Target, inositol monophosphatase: MSDKQLLHIVIGGELQAPGSTDFKDLKAVEFVGAYASYEEAKTAWRAKAQSTVDNALMRYFVIHAHRLLNPAND

Starting antibody Fv, numbered sequentially along each chain: VH: EVQLVQSGAEVKKPGESLKISCKGSGYTFTIYHIGWVRQMPGKGLEWMGIIYTSVLYPRYSPSFQGQVTISADKSITTAYLQWSSLKASDTAMYYCARTTPAVGMDYWGQGTLVTVSS VL: DIVMTQTPLSSPVTLGQPASISCRSSQSPDDPLYVNLYSWLQQRPGQPPRLLIYDTSNRASGVPDRFSGSGAGTDFTLKISRVEAEDVGVYYCMQSIDDVPTFGGGTKVEIK

Folding the sequences together gives this model.
Amino acid sequence: MSDKQLLHIVIGGELQAPGSTDFKDLKAVEFVGAYASYEEAKTAWRAKAQSTVDNALMRYFVIHAHRLLNPAND
Amino acid sequence: EVQLVQSGAEVKKPGESLKISCKGSGYTFTIYHIGWVRQMPGKGLEWMGIIYTSVLYPRYSPSFQGQVTISADKSITTAYLQWSSLKASDTAMYYCARTTPAVGMDYWGQGTLVTVSS
Amino acid sequence: DIVMTQTPLSSPVTLGQPASISCRSSQSPDDPLYVNLYSWLQQRPGQPPRLLIYDTSNRASGVPDRFSGSGAGTDFTLKISRVEAEDVGVYYCMQSIDDVPTFGGGTKVEIK
């Protein structure tokens, strides 16, 4: 039995507007980390989202990178 | 203690304007967003939109875009929901709720009953 | 568009007995970019909604431990281990994505 790799990546930055997917500055996008599970990634995401709640333009995302690395395994 | 206190019940006629309020206290107003939710008589909850209080930027549900105006005044820690011309179908209870990305809608106002009848 | 489907629509329960409410999201679990937050709200008769459970299983402040949430994927459950008279009301599940909530249709819990 092999363990399926569940790589998740957390990134964030200021958006052009709330609800946008356009960052103000791509060079300022923060790489928060890479995580072995969704739950670990969500924990990191939550900490960042809570610590930046006073900036309505700041948004963090969890990228399911394992699906991008192996699209046949979606 | 976190509180959201809404303005009182309103009885209006079709075509009249209305602005209802939601005053937040017991927390720093600009570090939380304020969402608005409609509950029609005997029905469930419908999200209307949100105001990002730090930047005074409203975002609307597609169903309510162009139907209402959401705004806020930081100096008195108050969010507003406004109609330029009420319809009988606007008869409902309207709630404000404080929101964050990490938790969602954590504290709710007591509601403002709006009755629109000819 | 996301649809949150709750079952049952009505849950009459004897005092002191358990209740269980289910919710299913139509959201694909494969969205690569956003965190989906699942919550439960309680609305007692004549009162505003109140947050009970956030992020699937975390009890909000002041919520008794007889309330518990669980779930995986798109299927979520609220359980009340021993229903008390004060638990009468309508319960809503809620999914939040990028500050946009979608509500379930509600489940009425009542004493029989």
């Amino acid at each position: 039995m092999s363990d399926k790799q569940l790589l998740h990546i957390v990134i964030g930055g200021e958006l052009q507007a709330p609800g946008s997917t356009d960052f103000k500055d791509l060079k300022a996008v923060e790489f928060v980390g890479a995580y072995a599970s969704y739950e670990e990634a969500k924990t990191a995401w939550r900490a960042k989202a809570q610590s930046t709640v006073d900036n309505a333009l700041m948004r963090y995302f969890v990228i399911h990178a394992h699906r991008l690395l192996n699209p046949a395994n979606d | 203690e976190v509180q959201l206190v809404q303005s009182g019940a309103e009885v209006k006629k079709p075509g009249e304007s209305l602005k209802i309020s939601c005053k937040g206290s017991g927390y720093t107003f600009t570090i939380y967003h304020i969402g608005w939710v409609r509950q029609m008589p005997g029905k469930g909850l419908e999200w209307m939109g949100i105001i990002y209080t730090s930047v005074l930027y409203p975002r609307y549900s597609p169903s309510f875009q162009g139907q209402v105006t959401i705004s806020a005044d930081k100096s008195i820690t108050t969010a507003y929901l406004q109609w330029s011309s009420l319809k009988a179908s606007d008869t409902a209870m309207y709630y404000c709720a404080r929101t964050t990305p990490a938790v969602g809608m954590d504290y709710w106002g007591q509601g403002t009953l709006v009755t629109v009848s000819s | 568009d996301i649809v949150m489907t709750q079952t049952p629509l009505s849950s009459p329960v004897t005092l002191g007995q358990p209740a269980s409410i289910s919710c299913r999201s139509s959201q694909s679990p494969d969205d690569p970019l956003y965190v989906n937050l699942y919550s439960w709200l309680q609305q007692r008769p004549g009162q505003p909604p109140r947050l009970l459970i956030y992020d699937t299983s975390n009890r909000a402040s002041g919520v008794p431990d007889r309330f518990s949430g669980s779930g995986a994927g798109t299927d979520f459950t609220l359980k009340i281990s021993r229903v008390e008279a004060e638990d009468v009301g309508v319960y809503y599940c809620m999914q939040s994505i990028d500050d946009v909530p979608t509500f379930g249709g509600g489940t009425k819990v009542e004493i029989k």

All structures and binding changes described here were predicted by computation, and none was observed experimentally.

## Mutant 1: light L33V

Light L33, in CDR-L1, only grazed target F61, V62 and I63. The model said L33V left the interface about as strong as before, so the starting design remained the current lead. Valine packed on target F61 and formed a backbone hydrogen bond with V62, to no evident benefit.

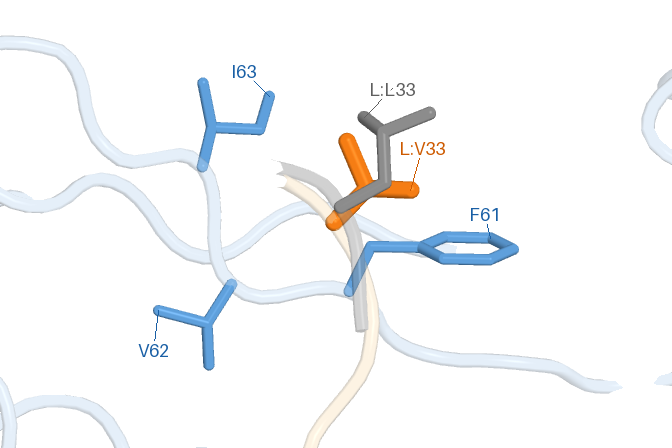
Light L33V beside target F61, V62 and I63, with the old side chain gray, the new one orange and target residues blue. The close-ups each come from a single predicted structure, whose polar contacts are dashed; the description keeps to bonds found in a majority of the models.

## Mutant 2: heavy Y52Q + light D55E

Heavy Y52 (CDR-H2) rested on target P18 and A56, while light D55 (CDR-L2) formed salt bridges with target K42 and R46. The sequence containing both substitutions was predicted to bind more loosely and was dropped. No reliable pose emerged, so the new contacts and each substitution's role stayed unknown.

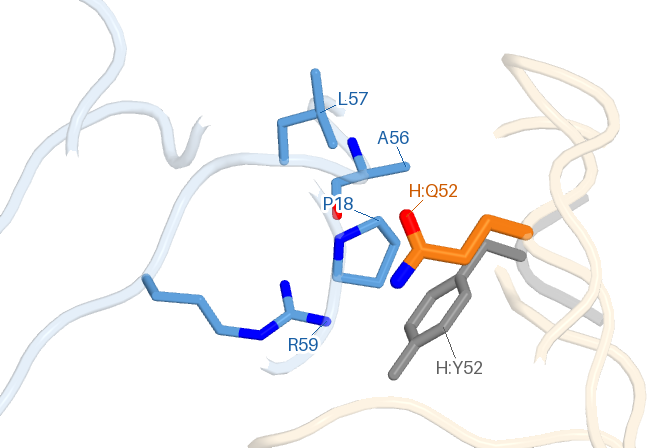
Heavy Y52Q with target P18, A56, L57 and R59.

## Mutant 3: heavy V55L

Heavy V55, in CDR-H2, scarcely reached target A56. The predicted effect of V55L on affinity was highly beneficial, and this mutant became the current lead. Leucine packed against target P18, A56 and L57, and heavy I31 gained contact with target V53. The longer side chain probably covered a hydrophobic patch beyond valine's reach.

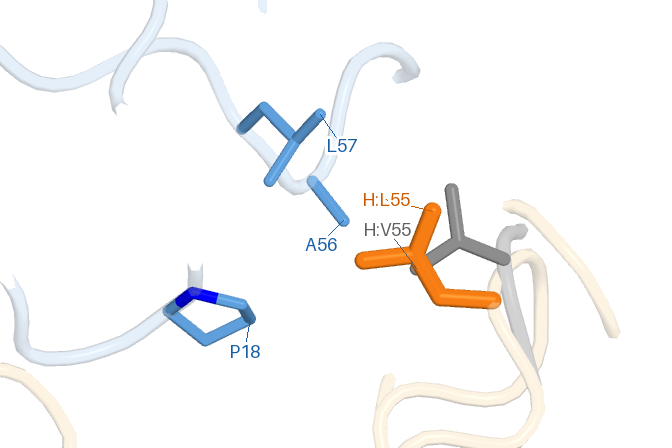
Heavy V55L with target P18, A56 and L57.

## Mutant 4: heavy Y52G + heavy R59S

In CDR-H2, heavy Y52 lay against target P18 and A56, and heavy R59 brushed target P18 and G19. The pair was likely a major setback and was not kept. Glycine hardly touched target A56, serine packed on P18, and heavy L55 lost its hydrophobic contacts. New hydrogen bonds from heavy H33 and S54 to the target backbone apparently could not compensate. Removing the ring may have unsettled the loop, though neither substitution was tested alone.

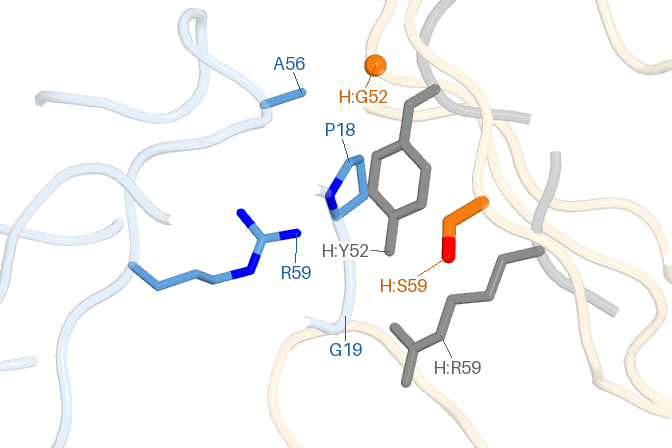
Heavy Y52G + R59S with target P18, G19, A56 and R59.

## Mutant 5: light D31T

Light D31, in CDR-L1, made marginal contact with target H64 and R67. Relative to the current lead, D31T made the modelled interaction neither stronger nor weaker and was set aside. Threonine stayed just as peripheral, which may explain the tolerance. Elsewhere, heavy R59 gained target G19 and heavy T100 lost target V53.

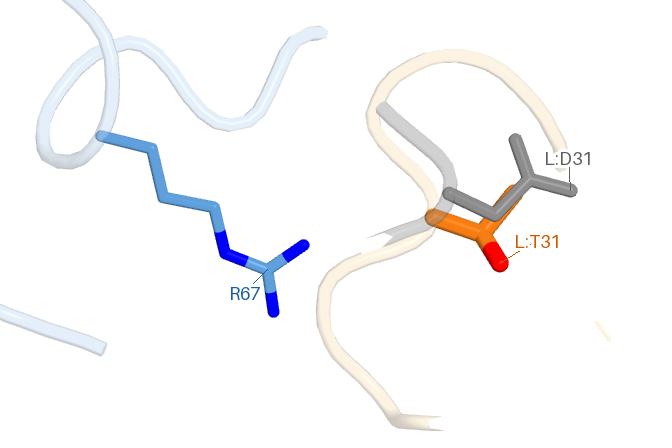
Light D31T with target R67.

## Mutant 6: heavy A102L

Heavy A102, in CDR-H3, touched target Q50 and hydrogen-bonded through its backbone to R46. The model said A102L strengthened the interface, so it joined V55L in the current lead. Leucine kept that bond and lay along target W45, R46, A49 and Q50. Fuller coverage of this helix presumably outweighed the packing lost by heavy H33, Y52 and T100.

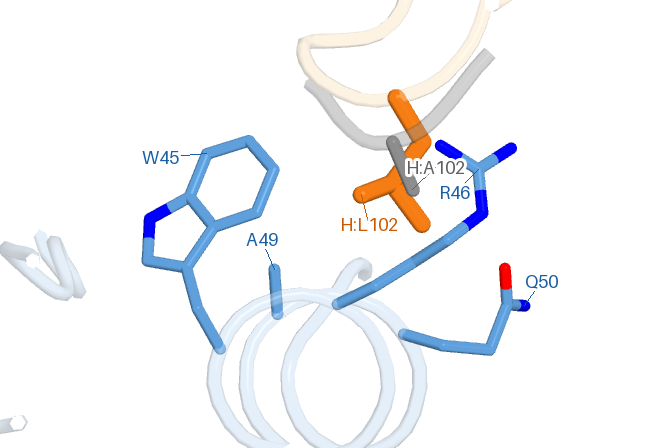
Heavy A102L with target W45, R46, A49 and Q50.

## Mutant 7: light L33P

In the current lead, light L33 packed against target I63. The sequence containing L33P was predicted to bind about as tightly and was not adopted. Proline contacted target F61 instead and made a backbone hydrogen bond with V62, seemingly an even trade.

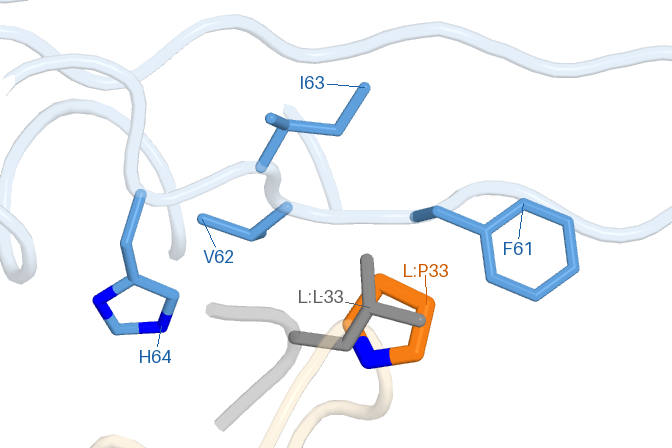
Light L33P with target F61, V62, I63 and H64.

## Mutant 8: heavy S54V

Heavy S54, in CDR-H2, only skimmed target A56. S54V was likely a setback, and serine stayed. Valine added no packing, while heavy I31 lost contact with target D54 and heavy L102 stopped packing on target R46. A branched, nonpolar side chain here may have shifted the fit.

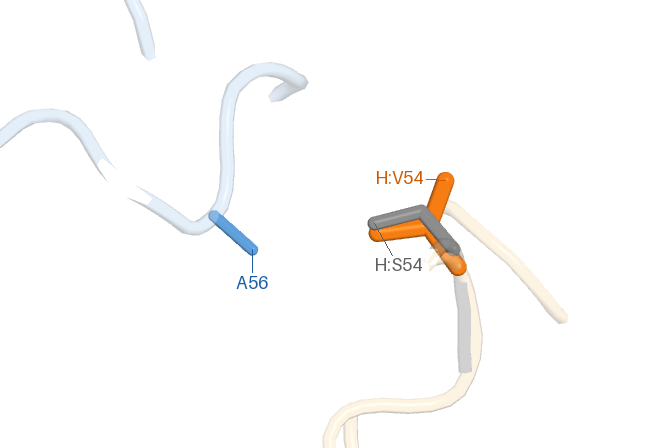
Heavy S54V with target A56.

## Mutant 9: heavy Y52E

Heavy Y52 now rested on target P18. Relative to the current lead, Y52E made the predicted interaction much weaker and was rejected. Glutamate touched both target P18 and A56, so the contacts alone did not explain the loss. Replacing an aromatic ring with a charge against nonpolar residues was plausibly costly.

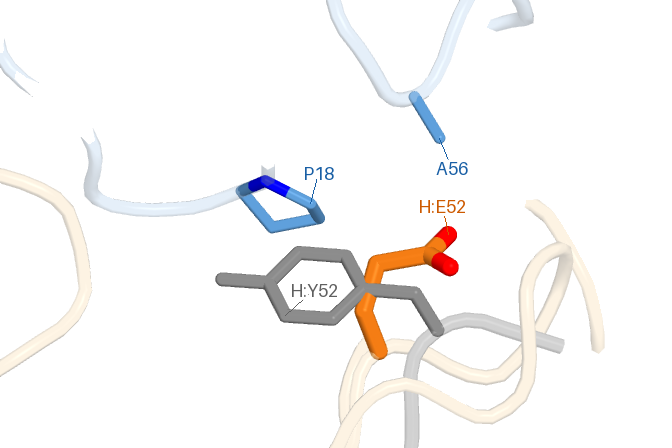
Heavy Y52E with target P18 and A56.

## Mutant 10: light L33F

Light L33 still lay against target I63. According to the model, L33F left interface strength essentially intact, and leucine was retained. Phenylalanine packed on target F61 and I63 and made the backbone hydrogen bond with V62. Such a bond needs no particular side chain, which may be why valine, proline and phenylalanine all served.

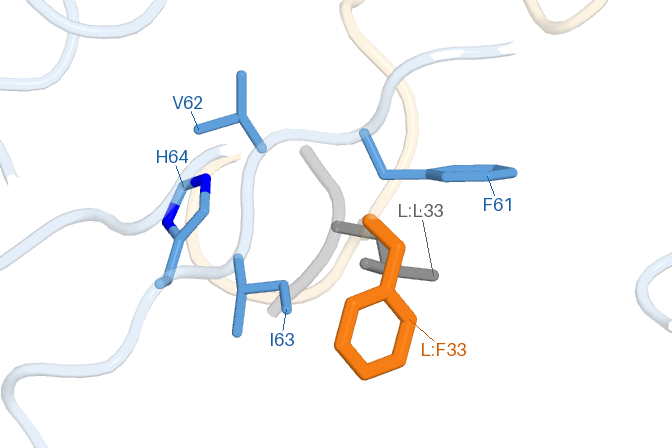
Light L33F with target F61, V62, I63 and H64.

## Mutant 11: heavy L55M + light D98E

Heavy L55 covered target P18, A56 and L57, and light D98 (CDR-L3) formed a salt bridge with target R59. The sequence containing both substitutions was predicted to bind far more loosely and was discarded. Methionine lost target A56, glutamate lost the salt bridge, and heavy L102 no longer packed on target R46. Shape and length seemed to matter even with similar chemistry, but the blame could not be divided.

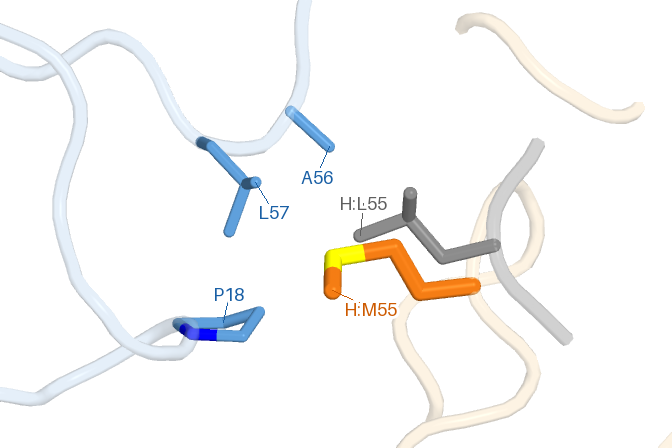
Heavy L55M with target P18, A56 and L57.

## Mutant 12: heavy L55A + light L37F

Heavy L55 sat on target P18, A56 and L57, and light L37 (CDR-L1) on target W45. The expected effect on affinity was severely detrimental, so the current lead stood. The complex could not be modelled with confidence. Alanine may have uncovered the hydrophobic patch, or phenylalanine may have crowded target W45.

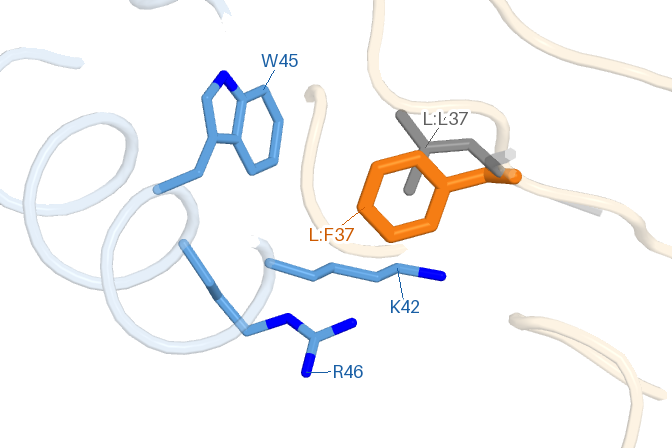
Light L37F with target K42, W45 and R46.

## Mutant 13: light P32T

Light P32, in CDR-L1, shared a backbone hydrogen bond with target H64. P32T was likely an improvement and entered the current lead. Threonine itself only brushed target V62 and H64. However, light P29 took over the bond to target H64, light D30 packed on target R67, and light D31 formed a salt bridge with that arginine. Removing the rigid proline perhaps let its neighbours settle more favorably.

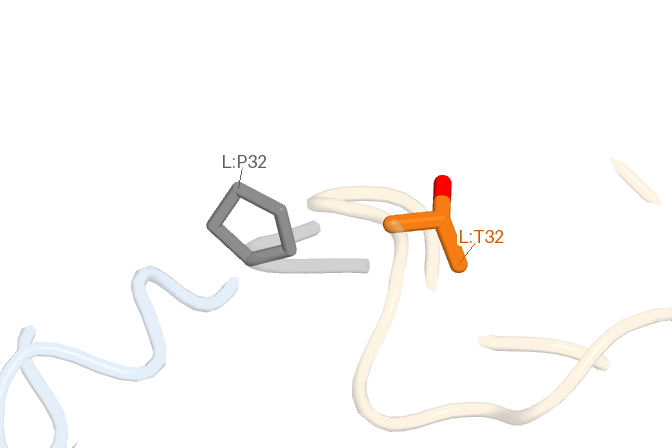
Light P32T, with the old binder laid onto the new pose.

## Mutant 14: heavy L102W + light N36P

Heavy L102 packed along target W45, R46, A49 and Q50, whereas light N36 (CDR-L1) hardly reached target Y38 and K42. Relative to the current lead, the pair made the computed interaction stronger, and both were carried forward. Tryptophan kept leucine's packing and added target V53, while proline stayed peripheral. The larger ring was a plausible cause, but proline could also have helped by stiffening its loop.

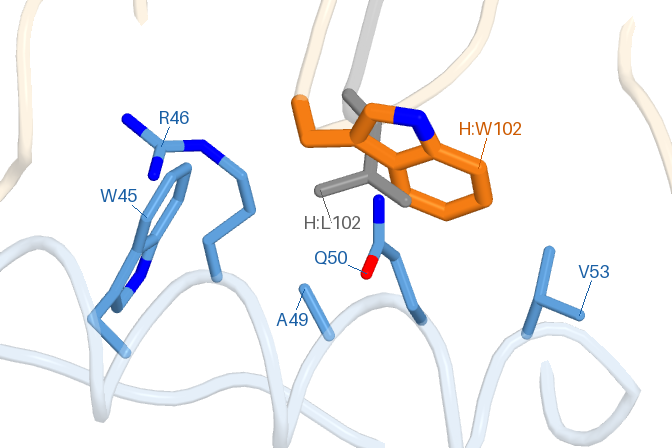
Heavy L102W with target W45, R46, A49, Q50 and V53.

## Mutant 15: heavy S54R

Heavy S54 made only glancing contact with target A56. The model said S54R left interface strength about the same, and it was not kept. Arginine hydrogen-bonded to the backbone of target D54, a gain possibly offset by the cost of ordering a long, flexible side chain.

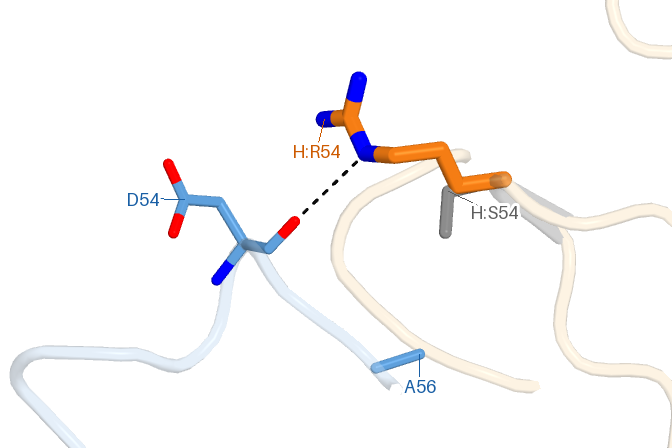
Heavy S54R with target D54 and A56.

## What the predictions favored

The best design was mutant 14, carrying heavy V55L + A102W and light P32T + N36P. It had a confidently modelled interface and was predicted to bind far better than the start.

Its sequence: VH: EVQLVQSGAEVKKPGESLKISCKGSGYTFTIYHIGWVRQMPGKGLEWMGIIYTSLLYPRYSPSFQGQVTISADKSITTAYLQWSSLKASDTAMYYCARTTPWVGMDYWGQGTLVTVSS VL: DIVMTQTPLSSPVTLGQPASISCRSSQSPDDTLYVPLYSWLQQRPGQPPRLLIYDTSNRASGVPDRFSGSGAGTDFTLKISRVEAEDVGVYYCMQSIDDVPTFGGGTKVEIK

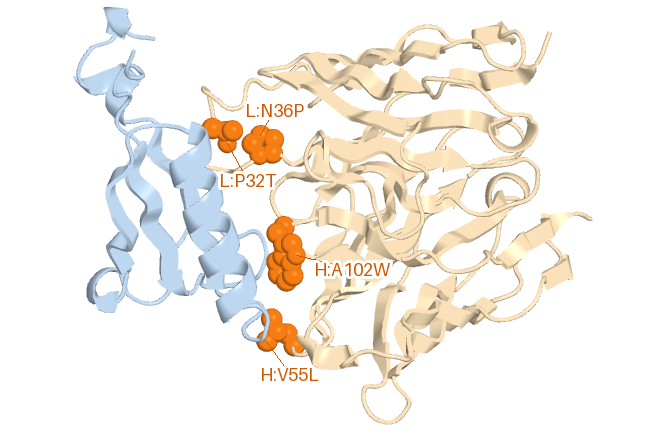
The whole final complex, with the target pale blue, the binder pale orange and side chains that differ from the start as orange spheres.

On the heavy chain, the predictions favored well-fitted hydrophobic side chains: leucine at 55 over target P18, A56 and L57, tyrosine at 52 beside it, and a bulky leucine or tryptophan at 102 against the target helix from W45 to Q50.

On the light chain, they favored threonine over proline at 32. The best design also kept L37 on target W45, and aspartates at light 31, 55, 98 and 99 facing the basic target residues R67, K42, R46 and R59, although their individual importance was not established. Light 33 tolerated every nonpolar residue tried.

The predictions argued against glutamate at heavy 52 and valine at heavy 54. On the evidence of paired substitutions only, they also discouraged glycine or glutamine at heavy 52, methionine or alanine at heavy 55, phenylalanine at light 37, and lengthening light D55 or D98 to glutamate.